Substitutions in an antibody Fv against a gibberellin-regulated protein

Target, a gibberellin-regulated protein from Phaseoleae: MALTRNTVVMAIFCFILIQELGIYNGNEHMVAANKIDCDGKCKNRCRKAGRYKMCIRACSTCCKRCNCVPPGTSGNTHFCPCYATLTTHGGKLKCP

Starting Fv: VH: EVQLVQSGAEVKKPGESLKISCKGSGYSLKYVAIGWVRQMPGKGLEWMGIIYPGNSKTRYSPSFQGQVTISADKSISTAYLQWSSLKASDTAMYYCARTSPSSIVLPFWGQGTLVTVSS VL: DIQMTQSPSSLSASVGDRVTITCRASQSVDKYLNWYQQKPGKAPKLLIYAASNLQSGVPSRFSGSGSGTDFTLTISSLQPEDFATYYCQQSFSKPLTFGQGTKVEVK

Residues were numbered sequentially along each chain; HC and LC mark the antibody's heavy and light chains, and unprefixed residues are the target's. All structures and binding effects were computed, and none was tested experimentally.

The largely helical site centered on His78 to Leu86, alongside Arg65 to Cys68. Initially, HC Tyr31 and HC Pro101 made backbone-to-backbone hydrogen bonds with Cys82, while HC Tyr52 and HC Thr99 rested on Pro81. HC Ile104 and LC Lys94 lay against His78, and LC Tyr32 against Phe79.

1. HC S28G + HC A33P + HC P101K + LC F92Y was predicted to weaken affinity greatly relative to the starting Fv, the current lead. Besides the HC Pro101 bond to Cys82, the original residues had supplied hydrogen bonds from HC Ser28 to Glu20 and from the LC Phe92 backbone to His78. The mutant could not be placed reliably, so their fate was unknown.

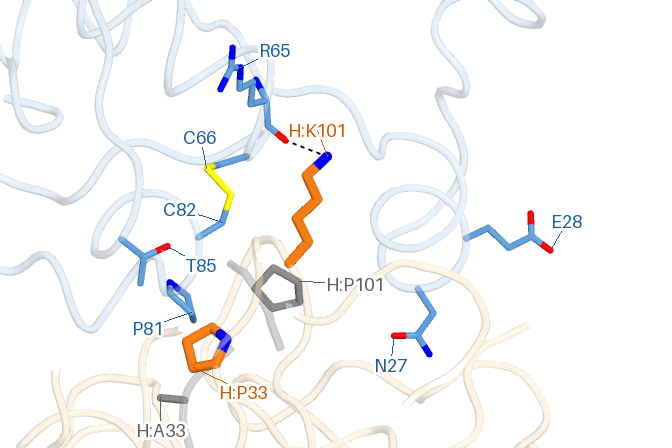
HC P101K and HC A33P near Arg65, Pro81 and Cys82, with old side chains gray, new ones orange and target residues blue. Each close-up shows one of several predicted models, with close polar atoms joined by dashes; the description keeps to bonds found in a majority of the models.

2. By the model's reckoning, HC R98S + HC P101N + LC S91G bound much more weakly than the current lead. HC Arg98 had grazed Glu28, and LC Ser91 had brushed His78 and Phe79. No clear binding mode emerged; losing a proline and adding a glycine may have loosened both CDR3 loops.

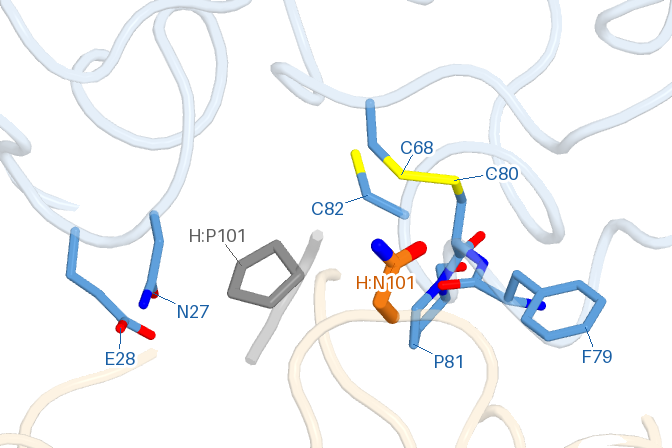
HC P101N, overlaid on the earlier pose, near Pro81 and Cys82.

3. Against the target, HC G26F + HC Y27M + HC A33I + LC Y32T made for a far worse predicted binder, with no dependable pose. Of the replaced residues, only LC Tyr32 had made substantial contact. Threonine probably could not reproduce its ring's packing against Phe79, although isoleucine at HC 33 might also have crowded Pro81.

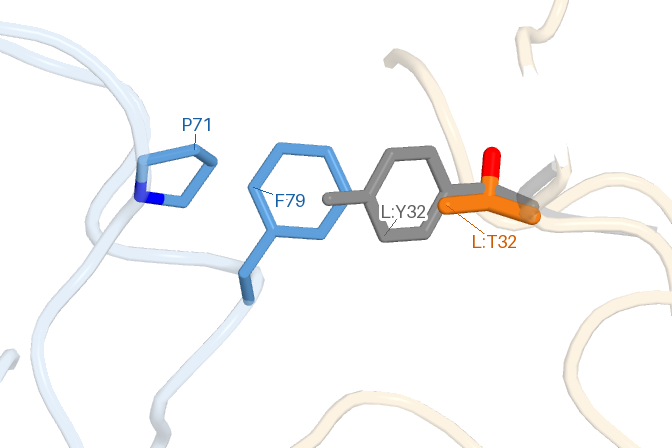
LC Y32T, overlaid on the earlier pose, near Pro71 and Phe79.

4. Under HC Y31N + HC S100L + HC S103R + HC I104F, computed affinity fell sharply. HC Tyr31 had covered Cys82 and Leu86, a nonpolar patch that seemed ill suited to a small amide. The other substitutions enlarged CDR-H3 beside His78, Phe79 and Pro81, but the complex was too uncertain to reveal any crowding.

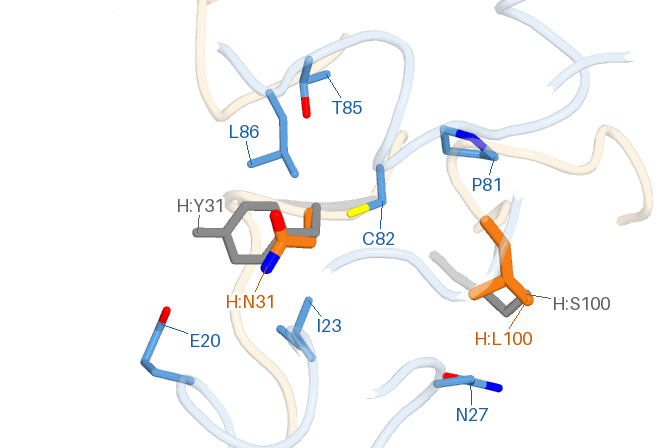
HC Y31N and HC S100L, overlaid on the earlier pose, near Pro81, Cys82 and Leu86.

5. HC Y27D + HC Y52A was classified computationally as strongly affinity-reducing. HC Tyr27 had made no steady contact, whereas HC Tyr52 had spanned Pro81, Ala84 and Thr85. Cutting that ring back to a methyl group was the likelier cause, though the new contacts were unresolved.

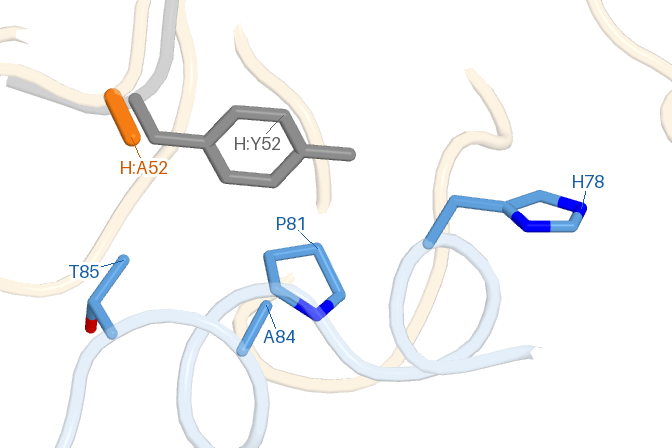
HC Y52A, overlaid on the earlier pose, near Pro81, Ala84 and Thr85.

6. HC S28D + HC V32L + HC Y52F + HC P101V greatly weakened predicted affinity and left the pose undefined. Phenylalanine preserved the ring at HC 52 but lacked its hydroxyl. Aspartate at HC 28 may have repelled Glu20, and branched valine at HC 101 may have disturbed the backbone pairing with Cys82.

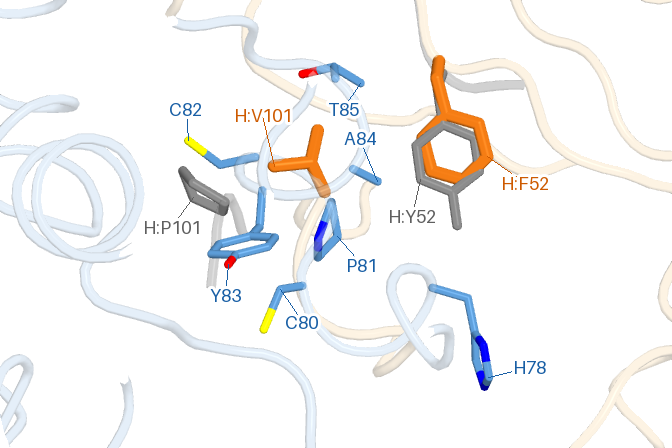
HC P101V and HC Y52F, overlaid on the earlier pose, near Pro81, Cys82 and Ala84.

7. As modelled, HC P101K + HC S103G was a weaker binder than the current lead. HC Lys101 kept the backbone bond to Cys82, packed against that residue and hydrogen-bonded to the Arg65 backbone, while HC Gly103 remained marginal. The pose shifted, adding contacts with Asn67, His78 and Pro81, but HC Thr99 lost its packing on Pro81 and LC Phe92 its bond to His78. Those losses, or glycine's flexibility, may have outweighed the gains.

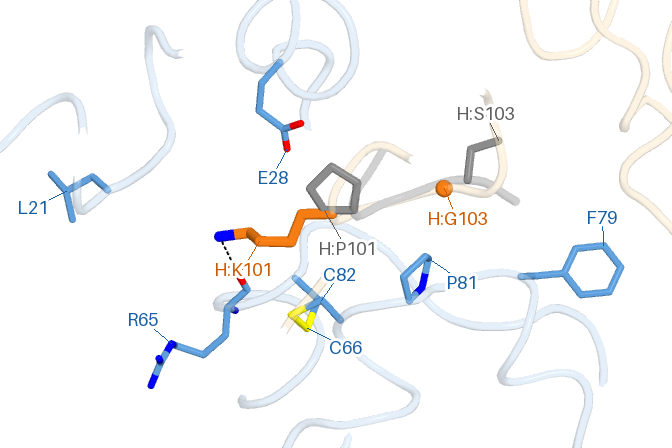
HC P101K and HC S103G near Arg65, Phe79, Pro81 and Cys82.

8. HC Y27L + HC S28V + HC K30D + HC I104W made for a much poorer predicted binder, without a settled orientation. Valine lacked the HC Ser28 hydroxyl that could bond to Glu20, and aspartate reversed a charge near that glutamate. Tryptophan may also have been too bulky for the space HC Ile104 had occupied against His78.

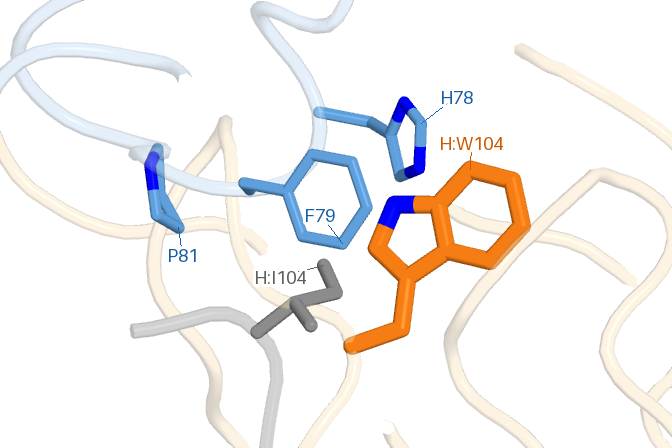
HC I104W, overlaid on the earlier pose, near His78, Phe79 and Pro81.

9. Under HC P101V + LC F92Y, expected affinity dropped steeply. The original residues had bonded through their backbones to Cys82 and His78, respectively, which the replacements could in principle also have done. With no trustworthy structure for the mutant, the contacts did not explain the loss.

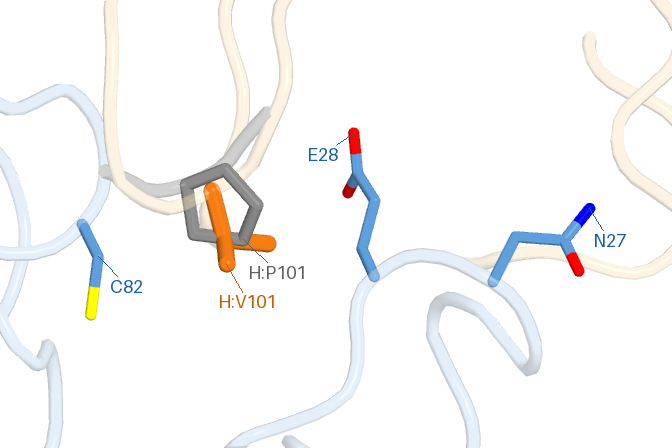
HC P101V near Asn27, Glu28 and Cys82.

10. HC T99Y + HC P101V + LC F92Y was predicted to be strongly affinity-reducing. It added a large ring where compact HC Thr99 had fitted against Pro81, and again gave no reliable complex. Because the other two substitutions had already fared badly together, the effect at HC 99 was unclear.

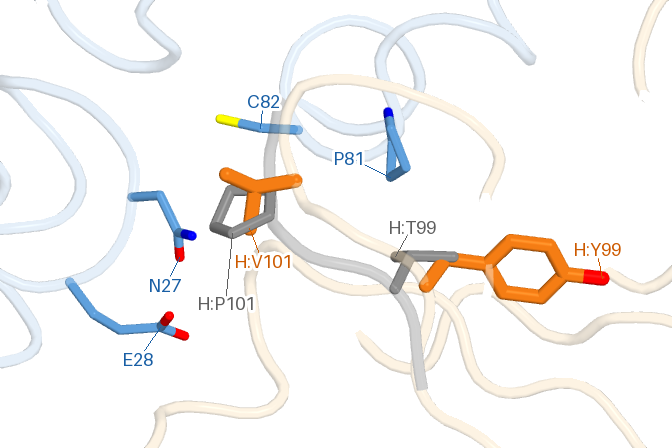
HC P101V and HC T99Y, overlaid on the earlier pose, near Pro81 and Cys82.

11. HC S102N + LC S91D improved predicted affinity, and this mutant became the current lead. Like the serine before it, HC Asn102 only skimmed Cys66 to Cys68, Phe79 and Pro81, while LC Asp91 stayed at the edge of His78 and Phe79. The pose shifted, perhaps to suit the slightly longer polar side chains, but neither formed a clear new contact to explain the gain.

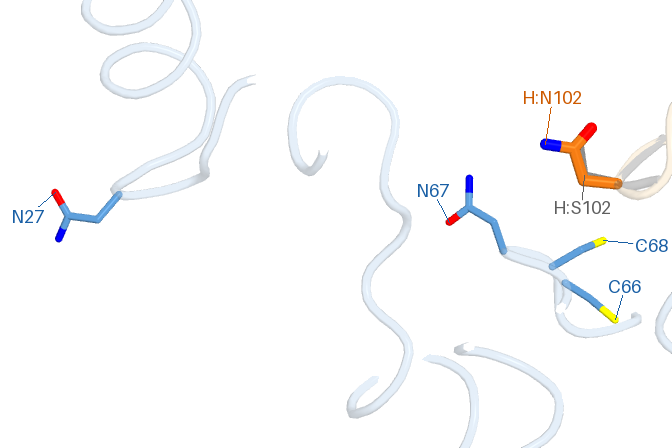
HC S102N near Cys66, Asn67 and Cys68.

12. By the model's estimate, HC Y31S + HC G54Q + HC T99A + HC S103T bound far more weakly than the current lead. No convincing pose was found. Shortening HC Tyr31 and HC Thr99 presumably sacrificed packing on Cys82, Leu86 and Pro81; the other two positions had made only glancing contact.

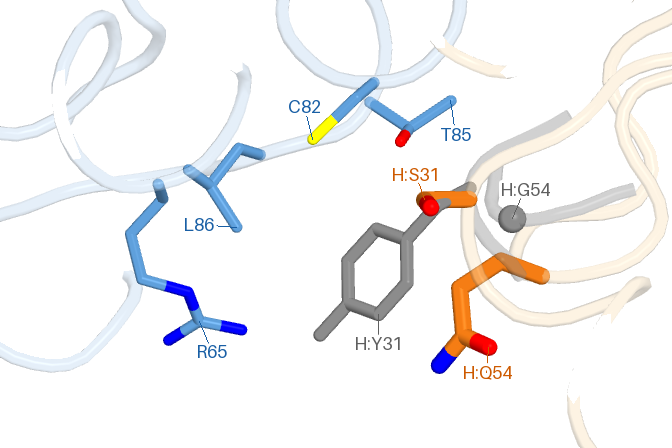
HC Y31S and HC G54Q, overlaid on the earlier pose, near Cys82, Thr85 and Leu86.

13. Against the target, HC I34V + HC S100T + HC I104P made for a better predicted binder, and all three substitutions were carried forward. In the preceding lead, HC Ile104 had packed against His78 and Phe79 and shared a backbone hydrogen bond with Phe79. Proline, which has no backbone NH, kept only the packing. HC Val34 made no steady contact and HC Thr100 stayed peripheral, but the pose moved and HC Asn102 settled onto Cys68. That contact and a stiffer loop may have repaid the lost bond.

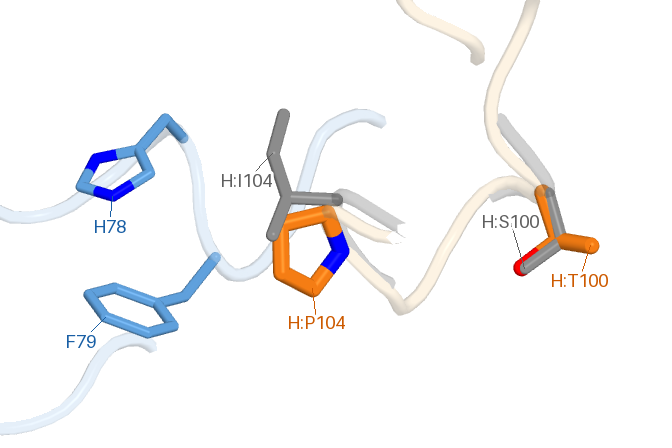
HC I104P and HC S100T near His78 and Phe79, with the old binder overlaid on the new pose.

14. Under HC V32L + HC N55V + LC Y32M, modelled affinity went far down and the pose became uncertain. HC Asn55 had hydrogen-bonded to the Ala84 backbone and leaned on Thr85. Valine's side chain could not supply that bond, and flexible methionine may have matched Phe79 less well than the LC Tyr32 ring had.

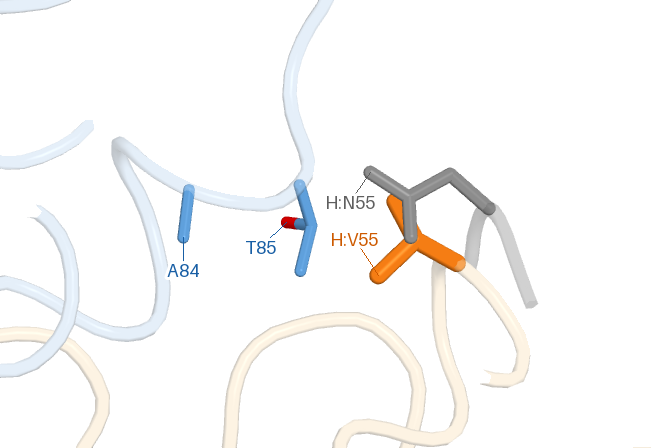
HC N55V near Ala84 and Thr85.

15. HC Y31L + HC N102W + HC P104Y was classed by the model as strongly affinity-reducing. It removed the ring over Cys82 and Leu86 and introduced large rings where compact residues had met Cys68, His78 and Phe79. Lost packing and crowding were both plausible, but no credible complex was available to distinguish them.

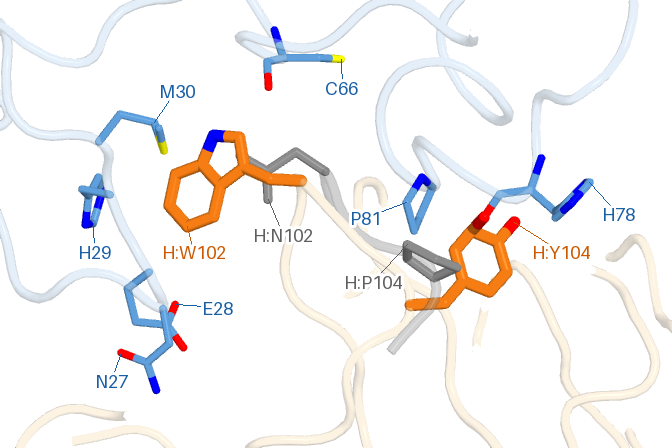
HC N102W and HC P104Y near Cys66, His78 and Pro81.

16. HC Y52S + HC N102I was predicted to weaken affinity greatly. In a shifted pose, HC Ile102 still rested on Cys68, whereas HC Ser52 merely grazed Thr85 and had lost the tyrosine's packing across Pro81, Ala84 and Thr85. This pointed to the missing ring, without excluding a cost from replacing the polar asparagine.

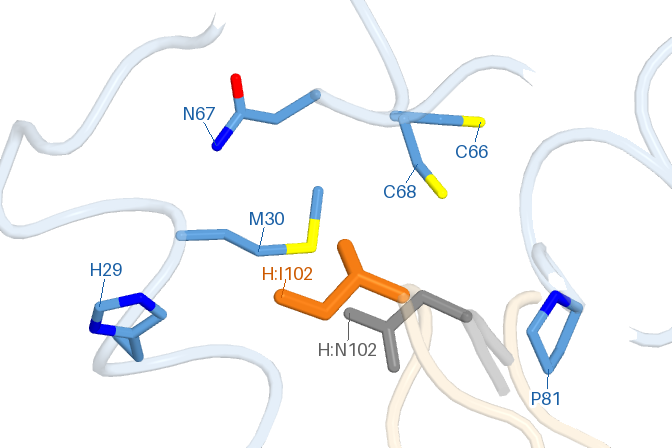
HC N102I near Cys66, Asn67 and Cys68.

17. By the model's reckoning, HC K57R + HC P101M + HC S103M + LC L96K was a stronger binder than the current lead and replaced it. HC Met101 retained the backbone bond to Cys82 and added packing there, plausibly because its unbranched, nonpolar side chain suited cysteine. HC Met103 remained marginal, LC Lys96 made no steady contact, and HC Arg57 approached the like-charged target Lys94. As the pose shifted, LC Phe92 gained packing on Phe79, while His78 lost its packing with HC Pro104 and a hydrogen bond from the LC Asp91 backbone. No single substitution could be credited.

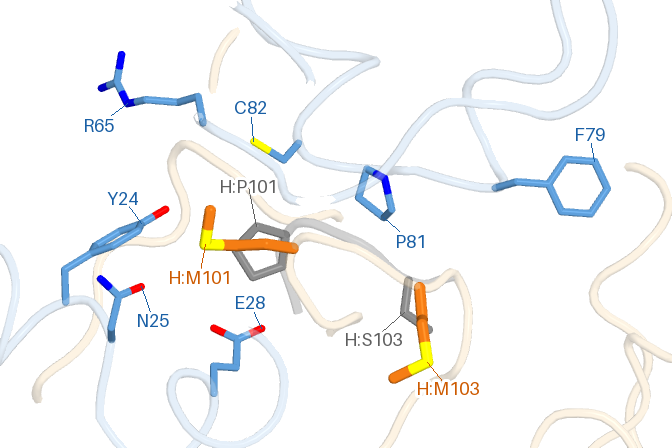
HC P101M and HC S103M near Phe79, Pro81 and Cys82, with the old binder overlaid on the new pose.

Mutant 17 was the best design overall, with a confidently modelled interface and far better predicted binding than the starting Fv. It combined the substitutions of mutants 11, 13 and 17.

Final Fv: VH: EVQLVQSGAEVKKPGESLKISCKGSGYSLKYVAVGWVRQMPGKGLEWMGIIYPGNSRTRYSPSFQGQVTISADKSISTAYLQWSSLKASDTAMYYCARTTMNMPVLPFWGQGTLVTVSS VL: DIQMTQSPSSLSASVGDRVTITCRASQSVDKYLNWYQQKPGKAPKLLIYAASNLQSGVPSRFSGSGSGTDFTLTISSLQPEDFATYYCQQDFSKPKTFGQGTKVEVK

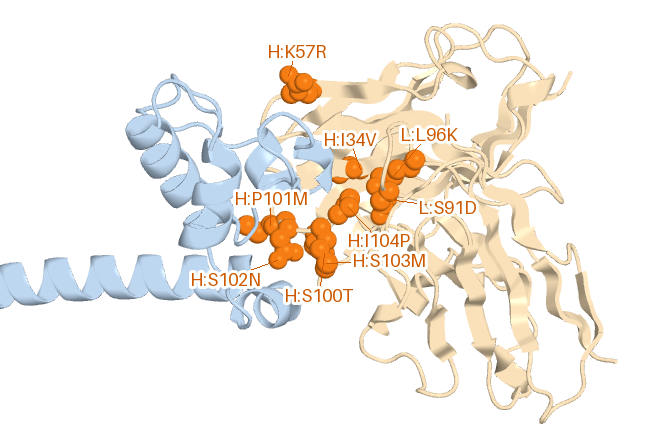
The final complex, with the target pale blue, the binder pale orange and side chains differing from the start as orange spheres.

The predictions favored aromatic cover of the target's helical surface: HC Tyr31 on Cys82 and Leu86, with a hydrogen bond to Arg65; HC Tyr52 on Pro81 and Ala84; and LC Tyr32 and LC Phe92 on Phe79. Hydrogen bonds ran from the HC 31 and HC 101 backbones to Cys82, from the LC 92 backbone to His78, and from the HC Asn55 amide to Ala84, while LC Lys94 lay along His78. In CDR-H3, the preferred combination placed nonpolar methionine at HC 101 among compact residues: HC Thr99 on Pro81, HC Asn102 on Cys68 and HC Pro104 on Phe79.

Because every substitution came with others, these preferences remained inferences. The predictions argued against removing the tyrosines at HC 31, HC 52 and LC 32, making HC 55 nonpolar, placing large rings at HC 102 or HC 104, and pairing valine at HC 101 with tyrosine at LC 92.